Interviewer: What chemical problem does this site pose for a nanobody?

Designer: The target, a DUF4318 domain-containing protein from Clostridium, presents a strand whose backbone needs hydrogen-bond partners and whose side chains mix positive charges with aromatic rings. A binder has to accommodate all three.

Interviewer: The target sequence is: MARKCFFIDLDDMPKTDEDICLEVERYCGKNNLPFNFVKKTSPVIAKIKDNNYEITKKYENGRFLNRWILSCKAVN

The starting nanobody is: QVQLVESGGGSVQPGESLRLSCQASGRIFRLDDMAWYRQAPGKQRELVARIDSGGRTDYGDSAWGRFTISRDNTRNTVYLQMTSLNVEDTAVYYCNGVIVDRSSPGVYFEYWGRGTQVTVSS

A model of the two together, with the target as the first chain:
Amino acid sequence: MARKCFFIDLDDMPKTDEDICLEVERYCGKNNLPFNFVKKTSPVIAKIKDNNYEITKKYENGRFLNRWILSCKAVN
Amino acid sequence: QVQLVESGGGSVQPGESLRLSCQASGRIFRLDDMAWYRQAPGKQRELVARIDSGGRTDYGDSAWGRFTISRDNTRNTVYLQMTSLNVEDTAVYYCNGVIVDRSSPGVYFEYWGRGTQVTVSS
Repeated sequence: MARKCFFIDLDDMPKTDEDICLEVERYCGKNNLPFNFVKKTSPVIAKIKDNNYEITKKYENGRFLNRWILSCKAVN
Repeated sequence: QVQLVESGGGSVQPGESLRLSCQASGRIFRLDDMAWYRQAPGKQRELVARIDSGGRTDYGDSAWGRFTISRDNTRNTVYLQMTSLNVEDTAVYYCNGVIVDRSSPGVYFEYWGRGTQVTVSS
């Protein structure tokens, strides 16, 4: 079972589900990706191009600078 | 279809050892990162150990000092040697593998096995 995944780097911690949705919208606009939200509350789910993604906030600690990201993992 | 298949689970007494194996089947010959996670009833899945393609390892707090992860890249196999087992190690252990998309920075593909049960009881 393969699961396509990607990260969205964040400047600040998203405080609400609306913050997560706004960051997804900004990312998709910047990258010219068609998208629709399937669910705007936790866990946020957005269709981005060909896949539905479950989107959760995570604090990345260790390998790189410590920072907040959105973890986007494909679901069907 | 790529599948990760775990083996080596079972029931043991406290203080004993077990070795888990996970082998990738299918068309994938090389995984970039490989890892073991575990999930006990009522708890969240947690990292046990991870190993990258260069052999660098990282261990979860519960595994440090007792468990050793290793890999055989020619067989696409990852191992978890568990020693000094105690009842708190009882869980389903899951194999995890990652293939980084070389053409798309930041994109990766994640694979999970079905898990193997480890039970430590006196």

How do they meet?

Designer: Through the binder's CDR3, with residues numbered sequentially along each chain rather than by an antibody scheme. Its Tyr108 and Glu110 pair backbone to backbone with target Cys5 and Arg3, and Glu110 forms a salt bridge to target Lys73. All structures and binding changes here are computed, and none is confirmed by measurement. Each variant is compared with the baseline, the best design so far.

Interviewer: What does G106N do in CDR3?

Designer: The modelled interaction gets much stronger. Glycine only grazes target Cys5, Phe6 and Phe7. Asparagine rests against Phe7, hydrogen-bonds to its backbone through both main chain and side chain, and bonds to target Tyr27. Binder Val107 also gains contact with Phe6. The mutation probably extends the strand pairing, and it joins the baseline.

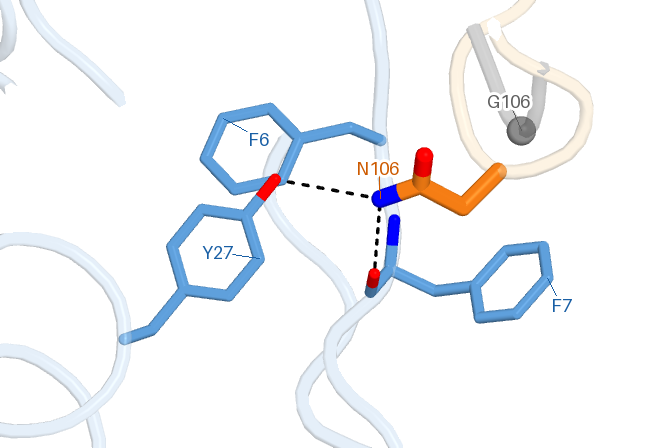
G106N beside target Phe6, Phe7 and Tyr27, with the old side chain gray, the new orange and target residues blue. Each close-up shows one of several predicted models, with close polar atoms joined by dashes; the discussion ignores those that don't recur across predictions.

Interviewer: And V107W next door?

Designer: It is predicted to strengthen binding. Valine touches only target Phe6, while tryptophan spreads over Lys4, Phe6 and Tyr53 and hydrogen-bonds to Tyr27. Its broad ring and NH group plausibly suit this aromatic patch, so Trp107 is carried forward.

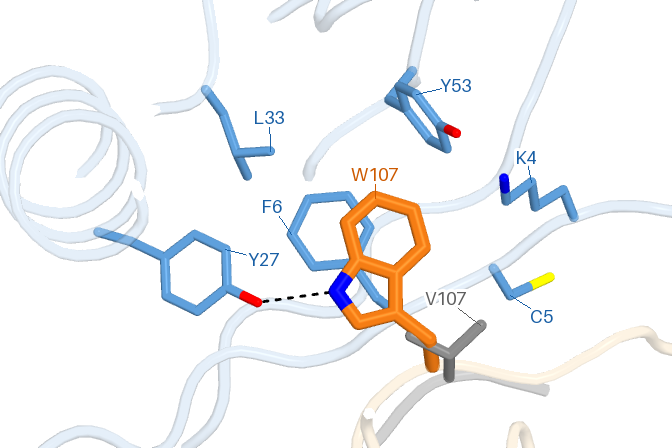
V107W with target Lys4, Phe6, Tyr27 and Tyr53.

Interviewer: What about W107F?

Designer: The modelled interface deteriorates sharply. Phenylalanine retains the three packing partners but cannot bond to Tyr27. Binder Asn106 also loses its hold on target Phe7, while binder Asp58 gains contacts with the target's Gly62 to Phe64 loop. The disturbed strand pairing may matter more than the missing Tyr27 bond. Tryptophan stays.

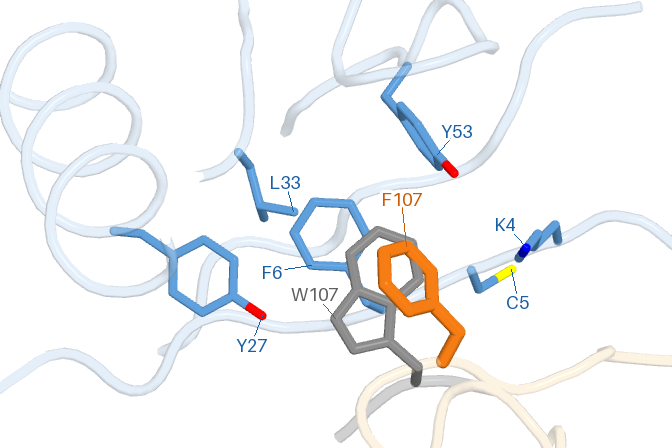
W107F with target Lys4, Phe6, Tyr27 and Tyr53.

Interviewer: How do Y108L and Y111R fare together in CDR3?

Designer: The predicted effect is strongly negative. In the baseline, Tyr108 lies against target Cys5 and Phe6, and Tyr111 against Ala2. The variant has no reliable placement, so its contacts are unknown and neither mutation can be blamed alone. Both are dropped.

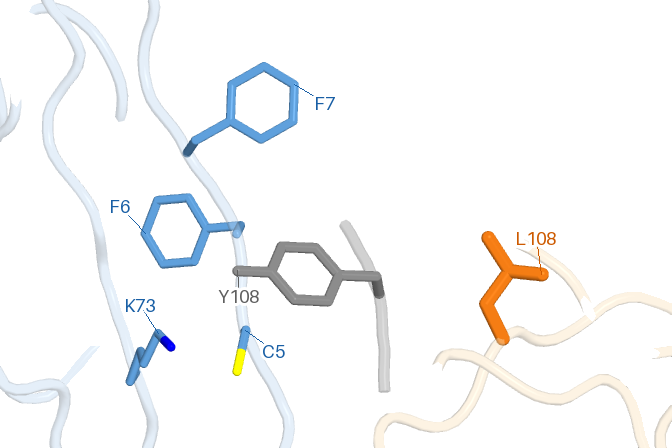
Y108L, laid onto the earlier design's pose, with target Cys5, Phe6, Phe7 and Lys73.

Interviewer: And Y111W alone?

Designer: Predicted binding is about unchanged. Tryptophan keeps tyrosine's contact with target Ala2 and adds Met1, while binder Glu110 gains contact with Cys5. The larger ring seems tolerated without benefit, and the baseline keeps tyrosine.

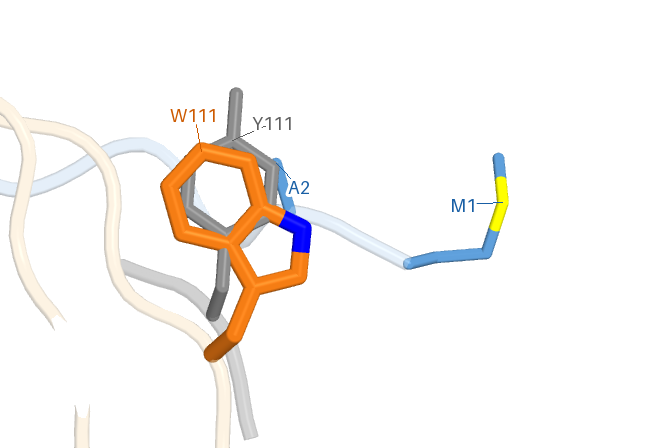
Y111W beside target Met1 and Ala2.

Interviewer: What happens with Y108W?

Designer: The modelled interaction gets far weaker. Tryptophan preserves the backbone bond to target Cys5 and the packing with Cys5 and Phe6, even adding Phe7. However, binder Arg50 in CDR2 loses its salt bridge to target Glu60. Extra bulk may unsettle that neighboring contact, so Tyr108 remains.

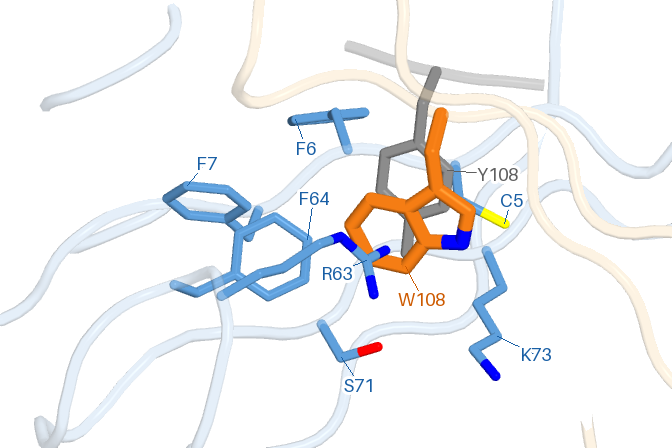
Y108W with target Cys5, Phe6, Phe7, Arg63 and Phe64.

Interviewer: What does Y111E do?

Designer: It is predicted to weaken binding greatly. Where tyrosine touches target Ala2, glutamate touches Met1 too and bonds to Ala2's backbone. But the binder shifts, losing the bridge from its Arg50 to Glu60 and the bond from its Asn106 to Tyr27. A charge may suit these nonpolar neighbors poorly, and the mutation is discarded.

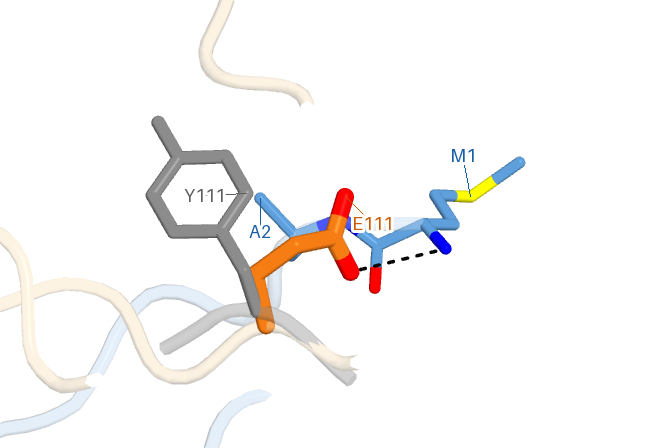
Y111E beside target Met1 and Ala2.

Interviewer: And E110Y, in the paired stretch of CDR3?

Designer: The modelled interface deteriorates markedly. Glutamate supplies a backbone bond to target Arg3 and the salt bridge to Lys73, whereas the tyrosine variant finds no dependable binding position. Losing the charge is a plausible cause. Glu110 stays.

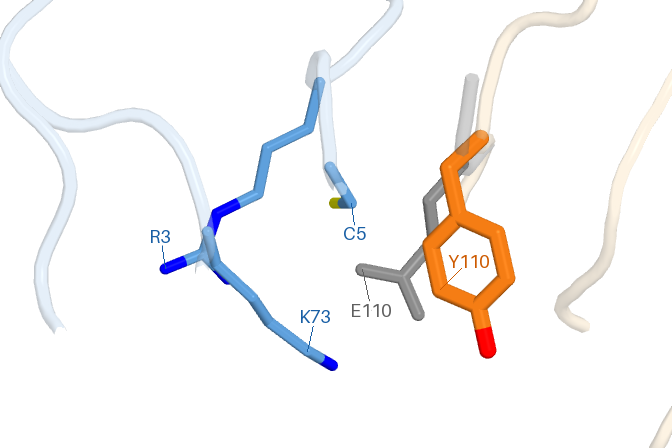
E110Y, laid onto the earlier design's pose, with target Arg3, Cys5 and Lys73.

Interviewer: Does E110W behave differently?

Designer: Its predicted effect is also strongly negative, again with no trustworthy pose. Tryptophan cannot replace the ion pair with target Lys73 and adds bulk besides. The baseline stands.

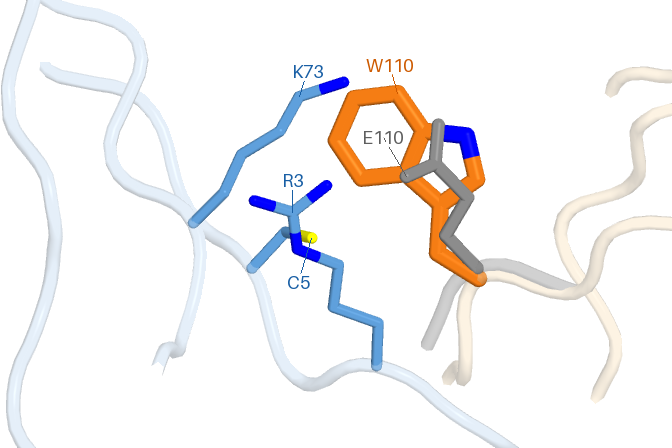
E110W, laid onto the earlier design's pose, with target Arg3, Cys5 and Lys73.

Interviewer: What about N106S with E110Q?

Designer: The modelled interaction becomes much weaker, and the binder's placement is uncertain. Serine is shorter than the asparagine that reaches target Phe7 and Tyr27, and glutamine lacks the charge that pairs with Lys73. Either could be responsible, and neither is kept.

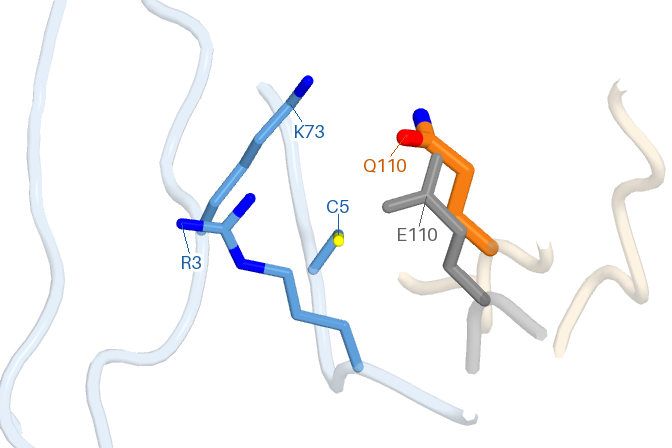
E110Q with target Arg3, Cys5 and Lys73.

Interviewer: And V100I, earlier in CDR3?

Designer: The predicted effect is roughly neutral. Valine has no consistent target contact, and isoleucine only brushes target Arg63, apparently too little to matter. Valine remains.

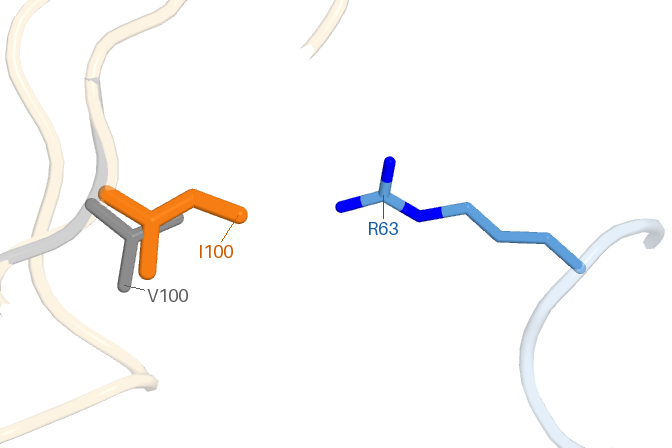
V100I near target Arg63.

Interviewer: What does R56W do in CDR2?

Designer: The modelled interface improves. Arginine lies against target Phe64, whereas tryptophan settles against Gly62 and Arg63, and binder Asp52 gains a salt bridge to Arg63. Replacing a positive charge with a flat ring may make it easier for that target arginine to approach. Trp56 enters the baseline.

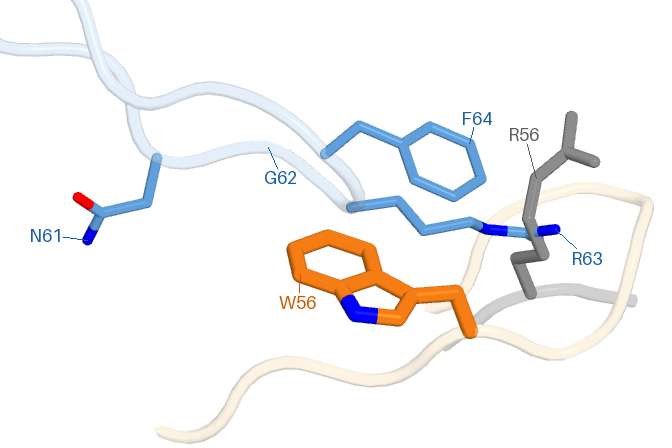
R56W with target Asn61, Gly62, Arg63 and Phe64.

Interviewer: How does Y111D fare?

Designer: It is predicted to weaken binding severely. Tyrosine's contact with target Ala2 gives way to a complex that cannot be modelled reliably. Together with the glutamate variant, this suggests the position dislikes acids. Tyrosine is retained.

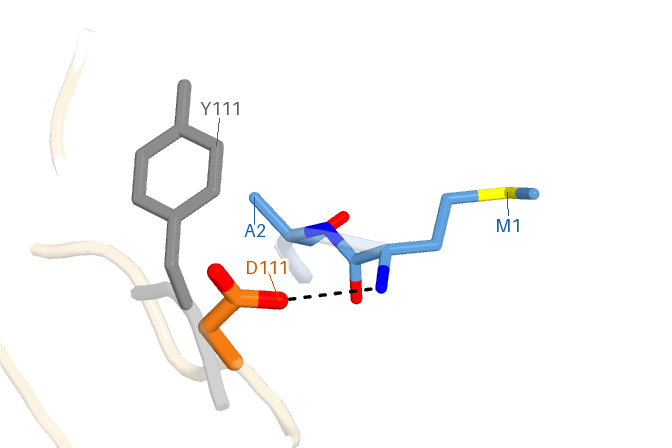
Y111D beside target Met1 and Ala2.

Interviewer: And R50K in CDR2 with F109W in CDR3?

Designer: The predicted effect is positive. Lysine preserves arginine's salt bridge to target Glu60 and bond to Asn61's backbone, without its close approach to the like-charged target Lys58. Tryptophan covers target Ala2 and Lys4, as phenylalanine does. Less repulsion or a broader ring could explain the gain, but no variant separates them. Both are carried forward.

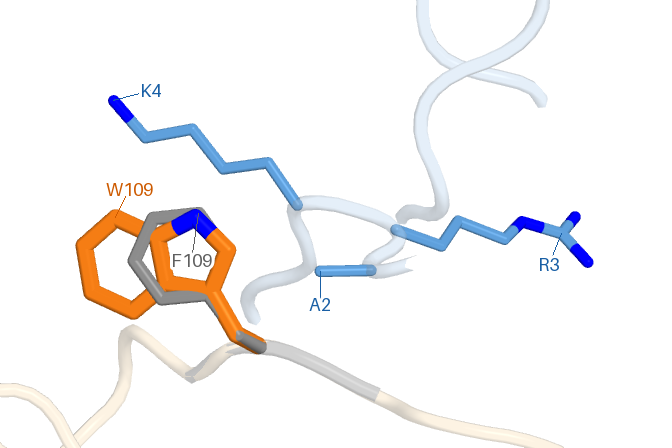
F109W with target Ala2, Arg3 and Lys4.

Interviewer: What does E110W do on this baseline?

Designer: Once more the modelled interaction gets far weaker, with no credible pose. The intervening mutations apparently cannot compensate for losing the glutamate that engages target Arg3 and Lys73, so it stays.

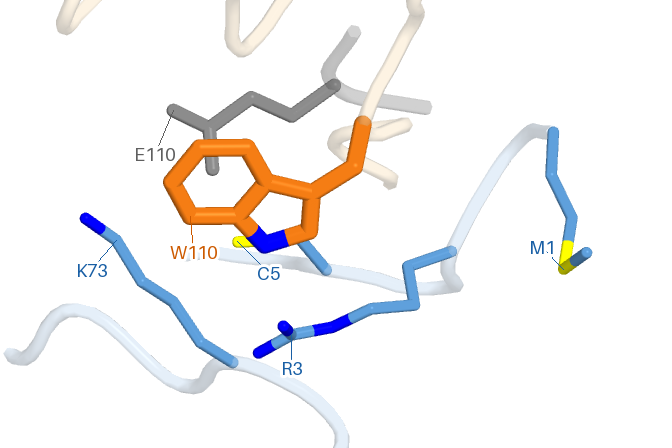
E110W with target Met1, Arg3, Cys5 and Lys73.

Interviewer: And G55A in CDR2?

Designer: The modelled interface holds about level. Glycine and alanine both only skim target Arg63, so the added methyl seems to have little to do. Glycine remains.

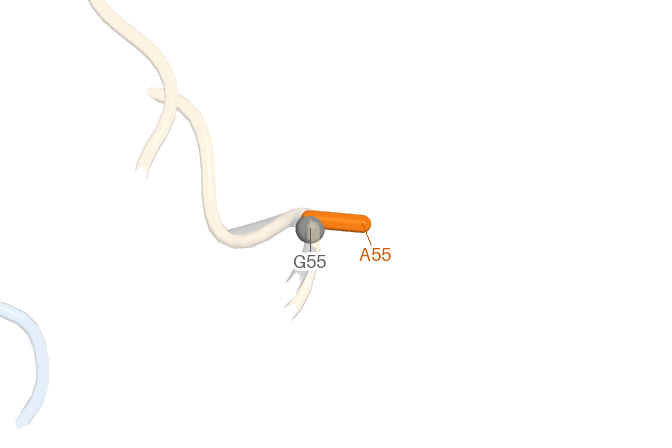
G55A, with no target residue close enough to be drawn.

Interviewer: What about going back with W107V?

Designer: Predicted binding hardly changes. Valine keeps target Phe6 but gives up Lys4, Tyr53 and the Tyr27 bond. The contacts do not explain why this costs so little, given tryptophan's earlier gain; perhaps the mutations added since make it less necessary. The baseline keeps Trp107.

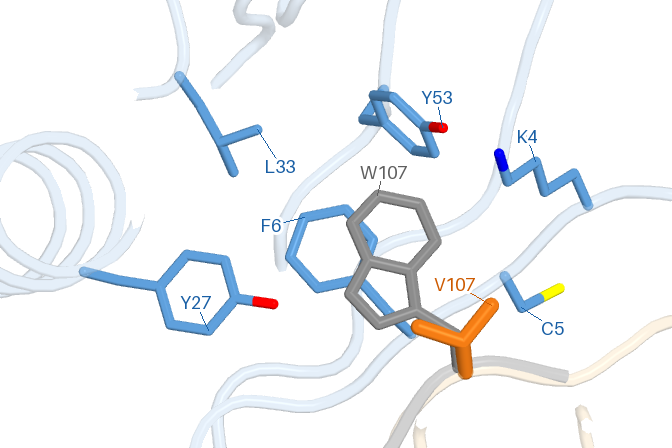
W107V with target Lys4, Phe6, Tyr27 and Tyr53.

Interviewer: And G55R?

Designer: The predicted effect is essentially neutral. Glycine's faint contact with target Arg63 disappears, and arginine finds no steady partner, which suggests a peripheral position. It is not adopted.

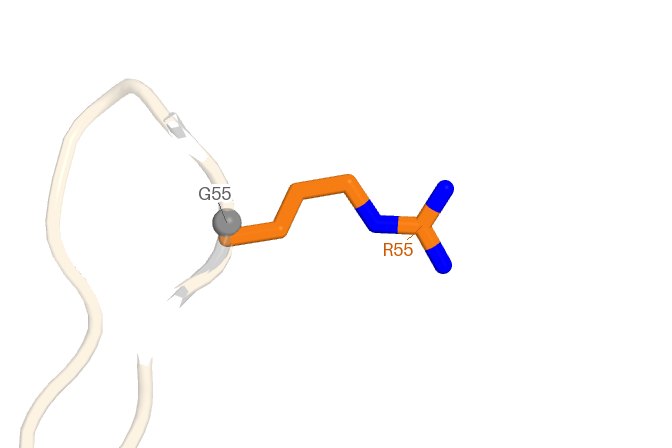
G55R, with no target residue close enough to be drawn.

Interviewer: Which design comes out best overall?

Designer: The one carrying R50K, R56W, G106N, V107W and F109W. It has a confidently modelled interface and is predicted to bind far more strongly than the start.

Its sequence is: QVQLVESGGGSVQPGESLRLSCQASGRIFRLDDMAWYRQAPGKQRELVAKIDSGGWTDYGDSAWGRFTISRDNTRNTVYLQMTSLNVEDTAVYYCNGVIVDRSSPNWYWEYWGRGTQVTVSS

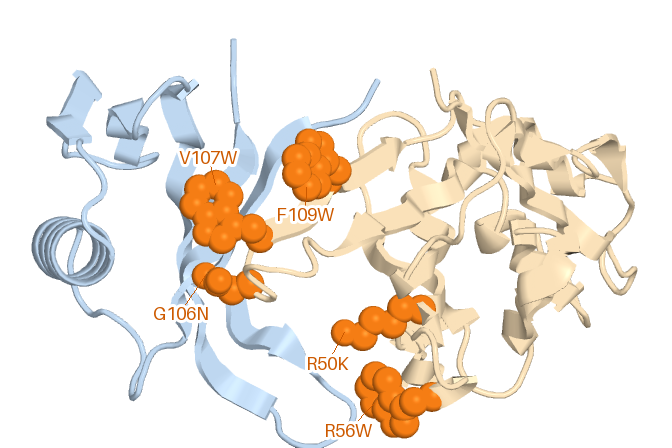
The final complex, with the target pale blue, the binder pale orange and side chains that differ from the start as orange spheres.

Interviewer: So what does this target want from a binder?

Designer: The predictions favor a CDR3 that pairs with the backbone of target Arg3, Cys5 and Phe7. On the binder, that means Asn106 for hydrogen bonds, Tyr108 for packing, and a negative Glu110 facing target Lys73. Position 111 accepts tyrosine or tryptophan, and 109 carries an aromatic ring over target Ala2 and Lys4. Tryptophan suits 107, although valine does about as well in the final setting.

In CDR2, they favor a positive residue at 50 facing target Glu60, with Trp56 and Asp52 engaging Arg63. Positions 55 and 100 seem to offer little. They argue against phenylalanine at 107, tryptophan at 108, aromatics at 110 and acids at 111, even where a mutation adds local contacts.